Substitutions in a nanobody against a bacterial monooxygenase

The surface this nanobody covered, on a bacterial antibiotic biosynthesis monooxygenase, ran across helices and onto a neighboring strand and loops. It mixed methionines and phenylalanines with several glutamines.

The target sequence: MHSSQTGTQPVTVVITCTIQPDKLELARRELRAVIRQVMALEPACLGIRVHEDARAPNRWLIVEQWASEAAFTGPHMQQPHMQAFMQTAQTFLDGQADFGFWHETLAT

The starting nanobody: QLQLVESGGGLVQAGGSMRLSCAASGSVDKYVNGWHRQAPGKQRELVAAIYRESIYYDDSVKGRFTISRDNTKNTVYLQMNSLKVEDTAVYYCARIDIRSFANFYWGQGTQVTVSS

Backbone model:
């Protein structure tokens, strides 16, 4: 059953990215720090799961649950802690991240 | 480097309307486009944002402000109706390339003053 509501539909945000190999420890530290701030300050974020590729630990898969896509693309992207993180991420990302927005249809 | 130029600010009486424009030198459809404001002595706050079909408004402006974009002109708009004195602020447009984590662009700001 799907609840109907004005502008609120939960979304799964799936992010894949590659970290510069010599910056992996910096990237891990910075990501942990920003996730702590997101979970403390942004109630629209329902959870974050971070995965490193089993064969290439500098390849990351991040799966996030948000109250809505607008909460992610609007206020989340504008938070001071996110702006600071994104500025630092320029120093450790290899290329661009990929973002996708998904609706969960089954969870066990 | 992406350049953002705001226009349309000025003085308006309470209850009036005003439209802000944010022109960009590149495509607007792959970025999150937003409007922020900063009143004297206050922190900058997000007013509205648009990304594809997703639109966000701060609770203080819902029903009064409308964000939109024109992809053919690479321009984002903020239509402000039923203006209140508390809407007085410098308004900034912003653009984020969410894929790069790092391409956060700001305009110079435009003053909006609402007189009683």
């Amino acid at each position: 059953m799907h609840s109907s509501q004005t502008g609120t539909q939960p979304v799964t945000v799936v992010i894949t990215c590659t970290i510069q190999p010599d910056k992996l420890e910096l990237a891990r530290r910075e990501l942990r720090a920003v996730i702590r701030q997101v979970m403390a300050l942004e109630p629209a974020c329902l959870g974050i799961r971070v995965h490193e590729d089993a064969r290439a630990p500098n390849r990351w898969l991040i799966v996030e649950q948000w109250a809505s896509e607008a909460a992610f693309t609007g206020p989340h992207m504008q938070q001071p802690h996110m702006q600071a993180f994104m500025q630092t991420a320029q120093t450790f990302l290899d290329g661009q991240a990929d973002f996708g927005f998904w609706h969960e249809t089954l969870a066990t | 480097q992406l350049q953002l130029v705001e226009s349309g600010g000025g003085l308006v009486q309470a209850g009036g309307s005003m439209r802000l424009s944010c022109a960009a030198s590149g495509s607007v459809d792959k970025y999150v486009n937003g409007w922020h404001r900063q009143a004297p002595g206050k922190q900058r706050e997000l007013v509205a944002a648009i990304y594809r079909e997703s639109i966000y408004y701060d609770d203080s402006v819902k029903g009064r402000f409308t964000i939109s974009r024109d992809n053919t002109k690479n321009t984002v708009y903020l239509q402000m109706n039923s203006l209140k004195v508390e809407d007085t602020a410098v308004y900034y447009c912003a653009r984020i390339d969410i894929r790069s984590f790092a391409n956060f662009y700001w305009g110079q700001g435009t003053q909006v003053t609402v007189s009683s």

Every structure here was computed, and every gain, loss or tie was likewise an estimate rather than a measurement. Positions follow each chain sequentially, without antibody numbering, and substitutions always belong to the binder.

1. The first variant carried V32I in CDR1, where valine rested on target T73. The prediction gave reason to expect much stronger binding. Isoleucine kept T73 and reached target M77, so its extra carbon probably filled a hydrophobic gap. This became the working design.

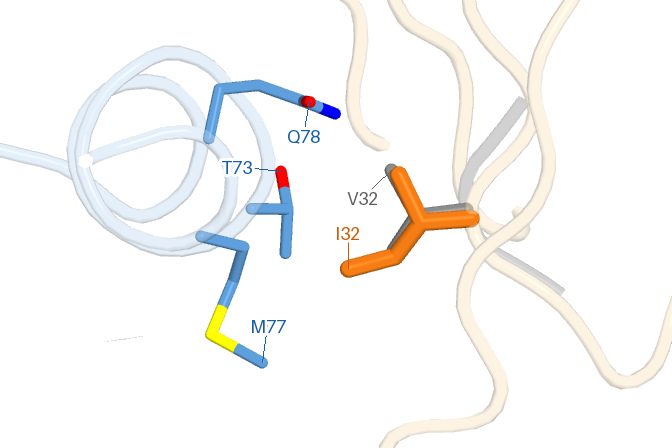
V32I beside target T73, M77 and Q78, with the old side chain gray, the new one orange and the target blue. These views use one predicted model apiece and draw its polar contacts as dashes; the text goes by what most predictions agree on, which may be fewer bonds.

2. Next came S54I+S100T+F104D. In CDR2, S54 touched target E69 and hydrogen-bonded to T73 and the A70 backbone; in CDR3, S100 grazed the target and F104 lay against its Q78 and Q83. Predicted binding surpassed that of the working design. The pose shifted: I54 met target T6, G7, E69 and A70, T100 met target Q96, and D104 made little contact. Binder N103 gained hydrogen bonds to target Q83, which may have helped. No substitution could be credited alone, and all three were carried forward.

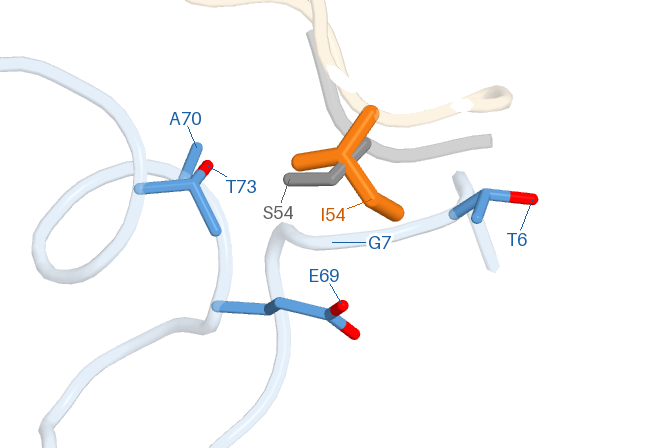
S54I near target T6, G7, E69, A70 and T73.

3. I54S+F101I restored that serine and replaced a CDR3 phenylalanine that sat against target M86, A89 and F99. Honestly, in the model it looked like a big step backward. The pose moved, S54 bonded to target E69, and I101 held only target M86. Losing the ring was a plausible cause, though the substitutions came together.

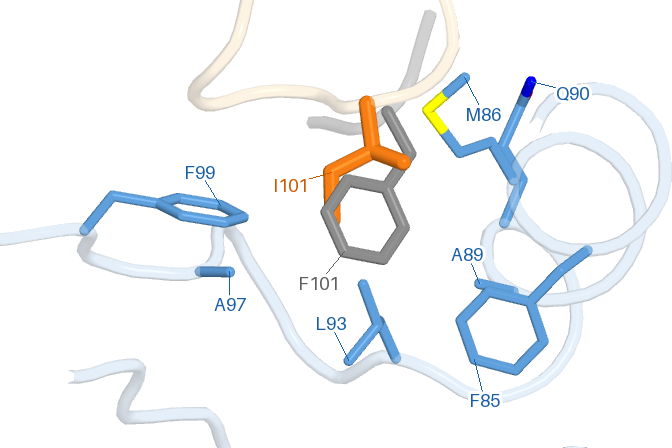
F101I among target F85, M86, A89 and F99.

4. T100E changed a threonine that touched target Q96. Basically, it pushed predicted binding nowhere. Glutamate added a hydrogen bond to Q96, perhaps worth no more than the bonds to water it replaced. Threonine stayed.

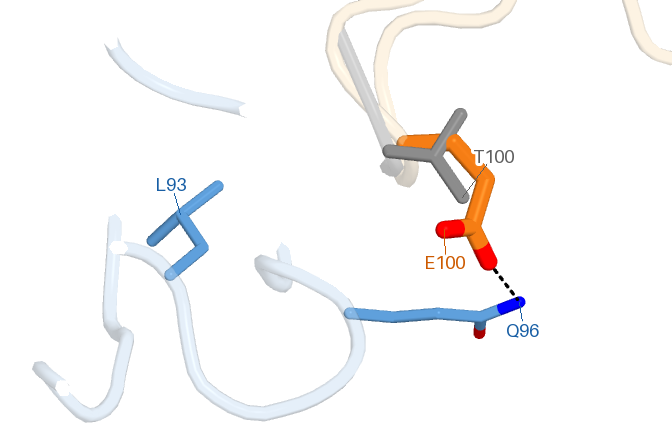
T100E beside target L93 and Q96.

5. I98L+F101I+A102G altered three CDR3 residues: I98 lay on target M77 and F99, binder F101 on the patch around target M86, and A102 brushed target Q90. The combination seemed to diminish computed affinity. L98 kept the same partners and I101 found target M86, L93, A97 and F99, but binder N103 let go of target Q83, suggesting a disturbed loop.

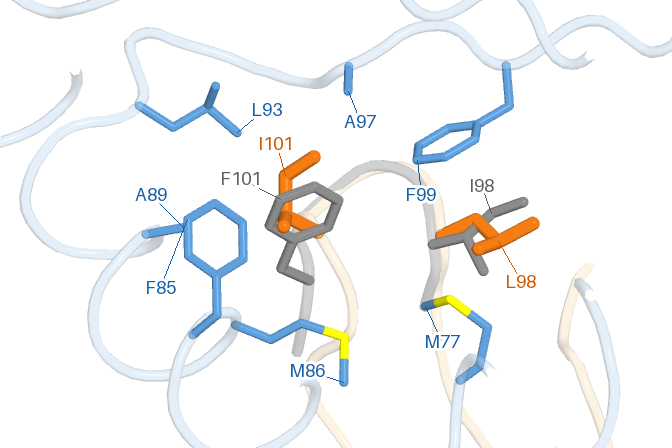
F101I and I98L with target M77, M86, L93 and F99.

6. F101I+A102G changed the same residues facing target M86 and Q90, leaving binder I98 alone. Assuming the binder acquired this pair, the complex was predicted to be far less stable. G102 made a backbone bond to target Q90, but binder I96 lost target M86, and binder I98 lost target M77. Comparison with the previous variant suggested that leucine at 98 had softened the damage.

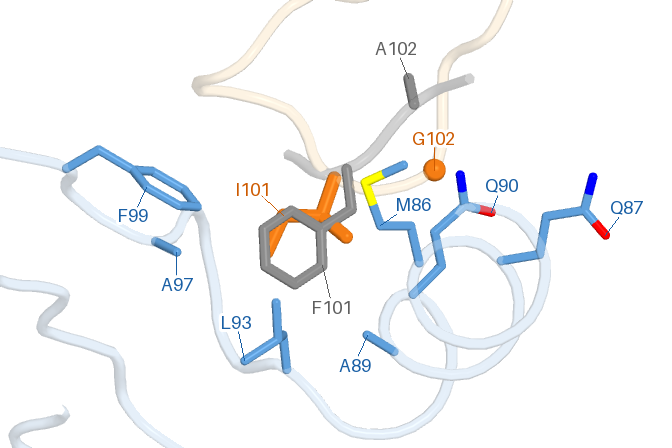
F101I and A102G near target M86, Q90 and F99.

7. D104Q replaced an aspartate that only skimmed target Q87. There was reason to expect weaker binding. Glutamine hydrogen-bonded to target Q78 and Q83, while its neighbor N103 lost its own bonds to Q83. The new bonds may have displaced more useful ones.

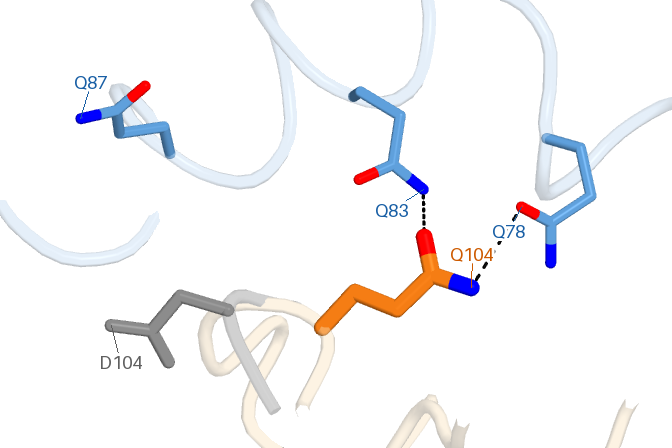
D104Q with target Q78, Q83 and Q87.

8. R99H changed an arginine that leaned on target Q96 and paired backbone to backbone with target A97. Modelled binding resembled that of the working design. Histidine kept both interactions, bonded further to A97 and touched target F99. The backbone pairing probably mattered more than the side chain, and arginine stayed.

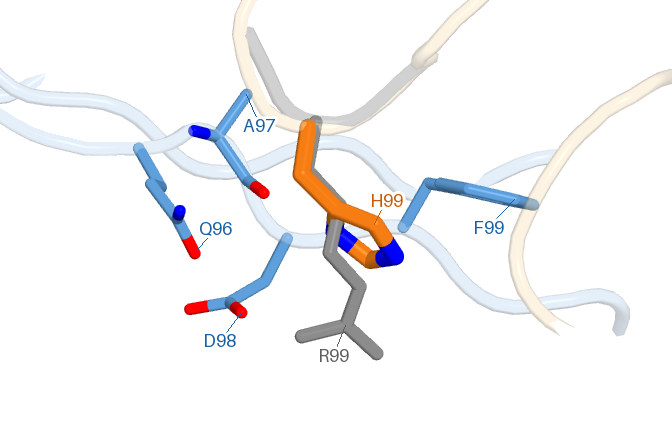
R99H along target Q96, A97, D98 and F99.

9. Then F101I came alone, removing the ring from target M86, A89 and F99. This mutant looked like a step backward in the prediction. Isoleucine retained only M86, apparently too short to span the patch. The loss was smaller than in variants 3 and 6, so I54S and A102G each seemed to add harm alongside it.

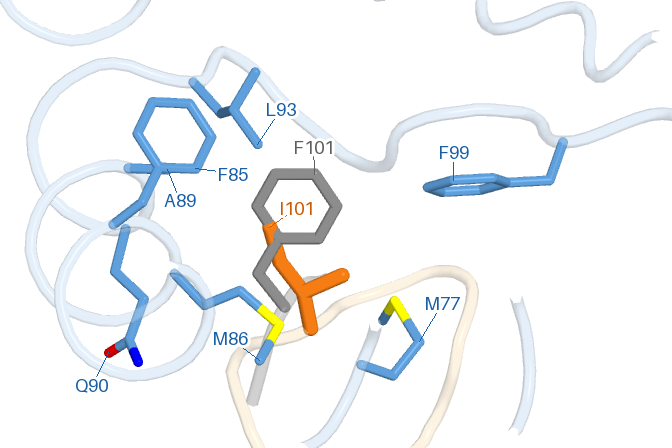
F101I facing target M86, A89, Q90 and F99.

10. I54S+T100E changed the isoleucine on target T6, G7, E69 and A70, and the threonine on target Q96. Basically, the pair moved computed binding neither up nor down. Serine regained its bonds to target A70 and T73, and glutamate bonded to Q96. Polar bonds apparently compensated for lost packing, and the working design stood.

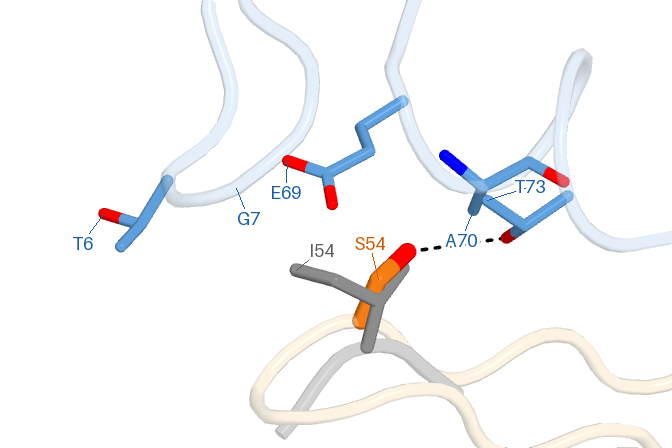
I54S near target T6, G7, E69, A70 and T73.

11. I98Q put an amide where isoleucine had bridged target M77 and F99. It seemed to diminish predicted affinity sharply. Glutamine kept only F99, and binder N103 came away from target Q83. A polar group probably suited this greasy spot poorly.

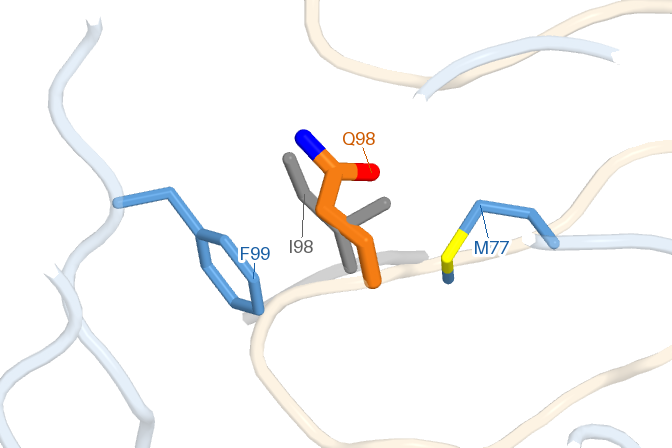
I98Q beside target M77 and F99.

12. E53Q+R99V+A102S changed the arginine at target Q96 and A97, plus two residues that hardly reached target T6 and Q90. With these acquired, the complex was expected to be about as stable as before. Valine preserved the backbone pairing, while Q53 and S102 stayed marginal, which likely explained the tolerance. None was kept.

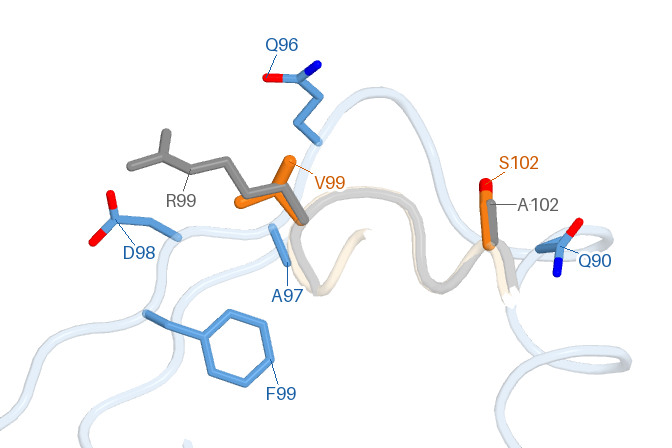
R99V and A102S near target Q90, Q96 and A97.

13. Y56L replaced a CDR2 tyrosine lying over target G74 and P75. The calculation gave reason to expect much weaker binding. It produced no reliable pose, so new contacts could not be read. Aromatic rings often stack well on proline and glycine, and leucine may have lacked the necessary flat face.

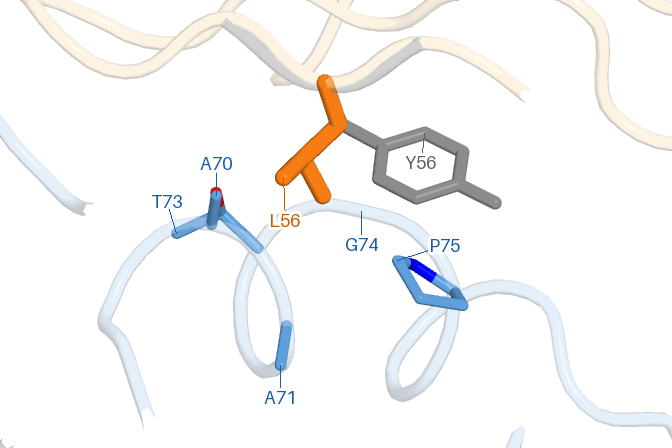
Y56L, laid onto the earlier design's pose, near target T73, G74 and P75.

14. I32F enlarged the residue touching target T73 and M77. Predicted binding trailed that of the working design. Phenylalanine reached both partners, but binder Y56 lost target G74 and binder N103 lost packing against target Q87. Perhaps valine had been too small here and the ring too bulky.

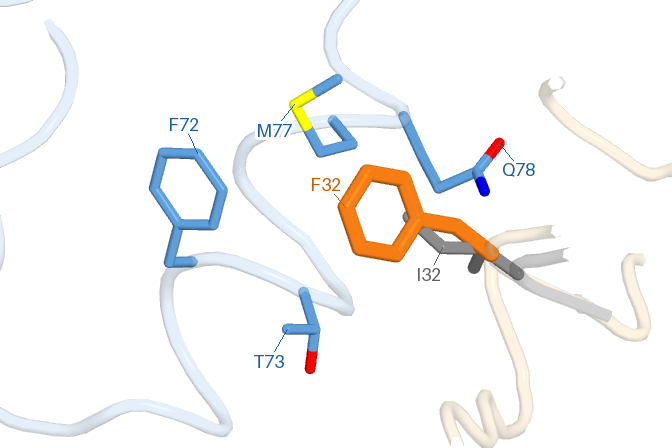
I32F among target F72, T73, M77 and Q78.

15. I54S+I98L replaced the isoleucine by target E69 and A70 and the one on target M77 and F99. Honestly, the modelled mutant looked like an improvement, and it became the working design. S54 bonded to target A70 and T73, L98 kept both partners, binder Y51 reached target F101, and binder F101 reached target F85. Since I54S had shown no benefit earlier, leucine's shape was the likelier cause, consistent with variants 5 and 6, although I98L was never tried alone.

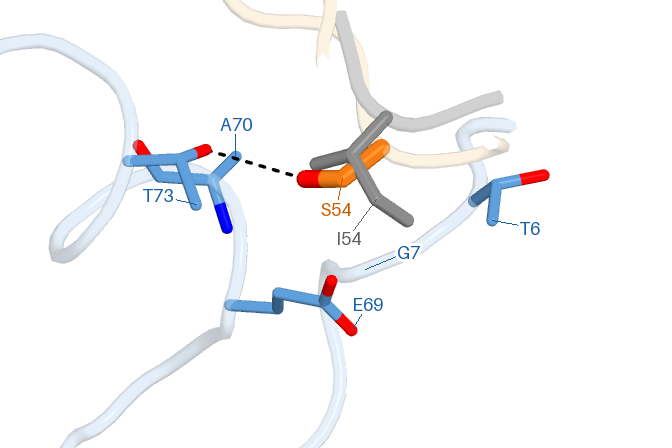
I54S beside target E69, A70 and T73.

16. N103D changed an asparagine that hydrogen-bonded to target Q83 and Q87 and touched target M86. Basically, it pushed predicted binding steeply downward. Aspartate held no lasting contact, probably because its charged side chain could not donate hydrogen bonds as the amide had.

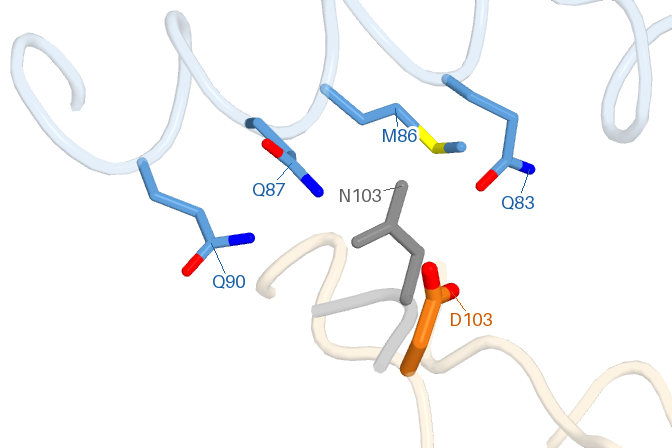
N103D with target Q83, M86, Q87 and Q90.

17. F101Q replaced the ring now nestled among target F85, M86, A89, L93 and F99. It seemed to lower computed affinity. Glutamine kept target M86, A89 and the backbone bond to Q90, but lost the rest. Like isoleucine, it apparently could not stand in for a broad aromatic surface.

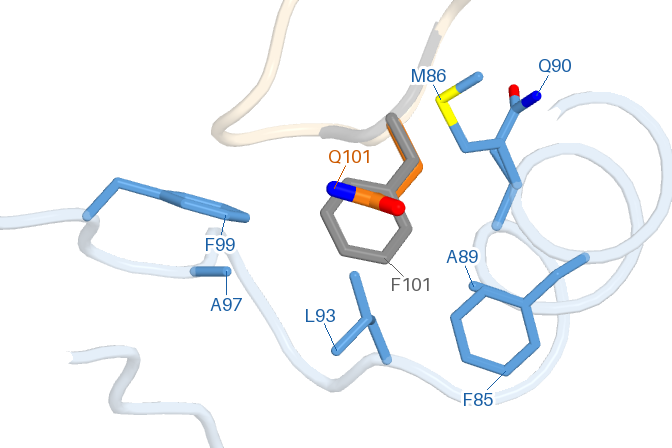
F101Q among target F85, M86, A89, L93 and F99.

The best design was variant 15, which differed from the start by V32I+I98L+S100T+F104D. It had a confidently modelled interface and was predicted to bind far better than the starting nanobody.

Its sequence: QLQLVESGGGLVQAGGSMRLSCAASGSVDKYINGWHRQAPGKQRELVAAIYRESIYYDDSVKGRFTISRDNTKNTVYLQMNSLKVEDTAVYYCARIDLRTFANDYWGQGTQVTVSS

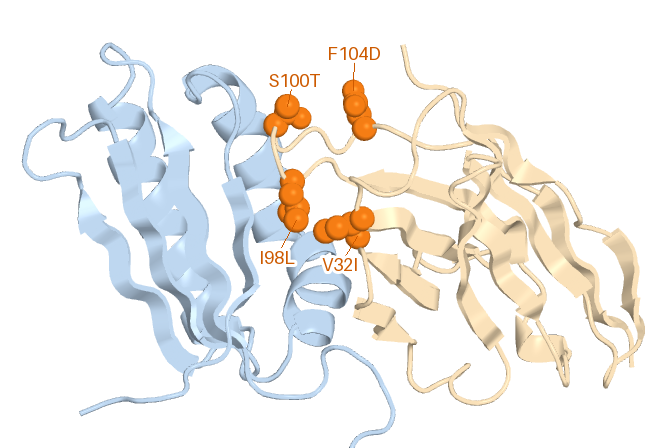
The whole final complex, with the target pale blue, the binder pale orange and the side chains that differ from the start as orange spheres.

So what did this target want? The predictions favored well-fitted hydrophobic side chains around target M77, with isoleucine at binder position 32 and probably leucine at 98. They favored aromatic rings at binder 101, against the patch around target M86 and F99, and at binder 56, over target G74 and P75. They also favored a neutral amide at binder 103, bonding to target Q83 and Q87.

Binder positions 53, 54, 99 and 100 appeared more forgiving, with 99 keeping its backbone pairing across different side chains. The predictions argued against losing either aromatic ring, putting a polar group at 98 or an acid at 103, overfilling 32, or placing glutamine at 104, where added hydrogen bonds came at a neighbor's expense.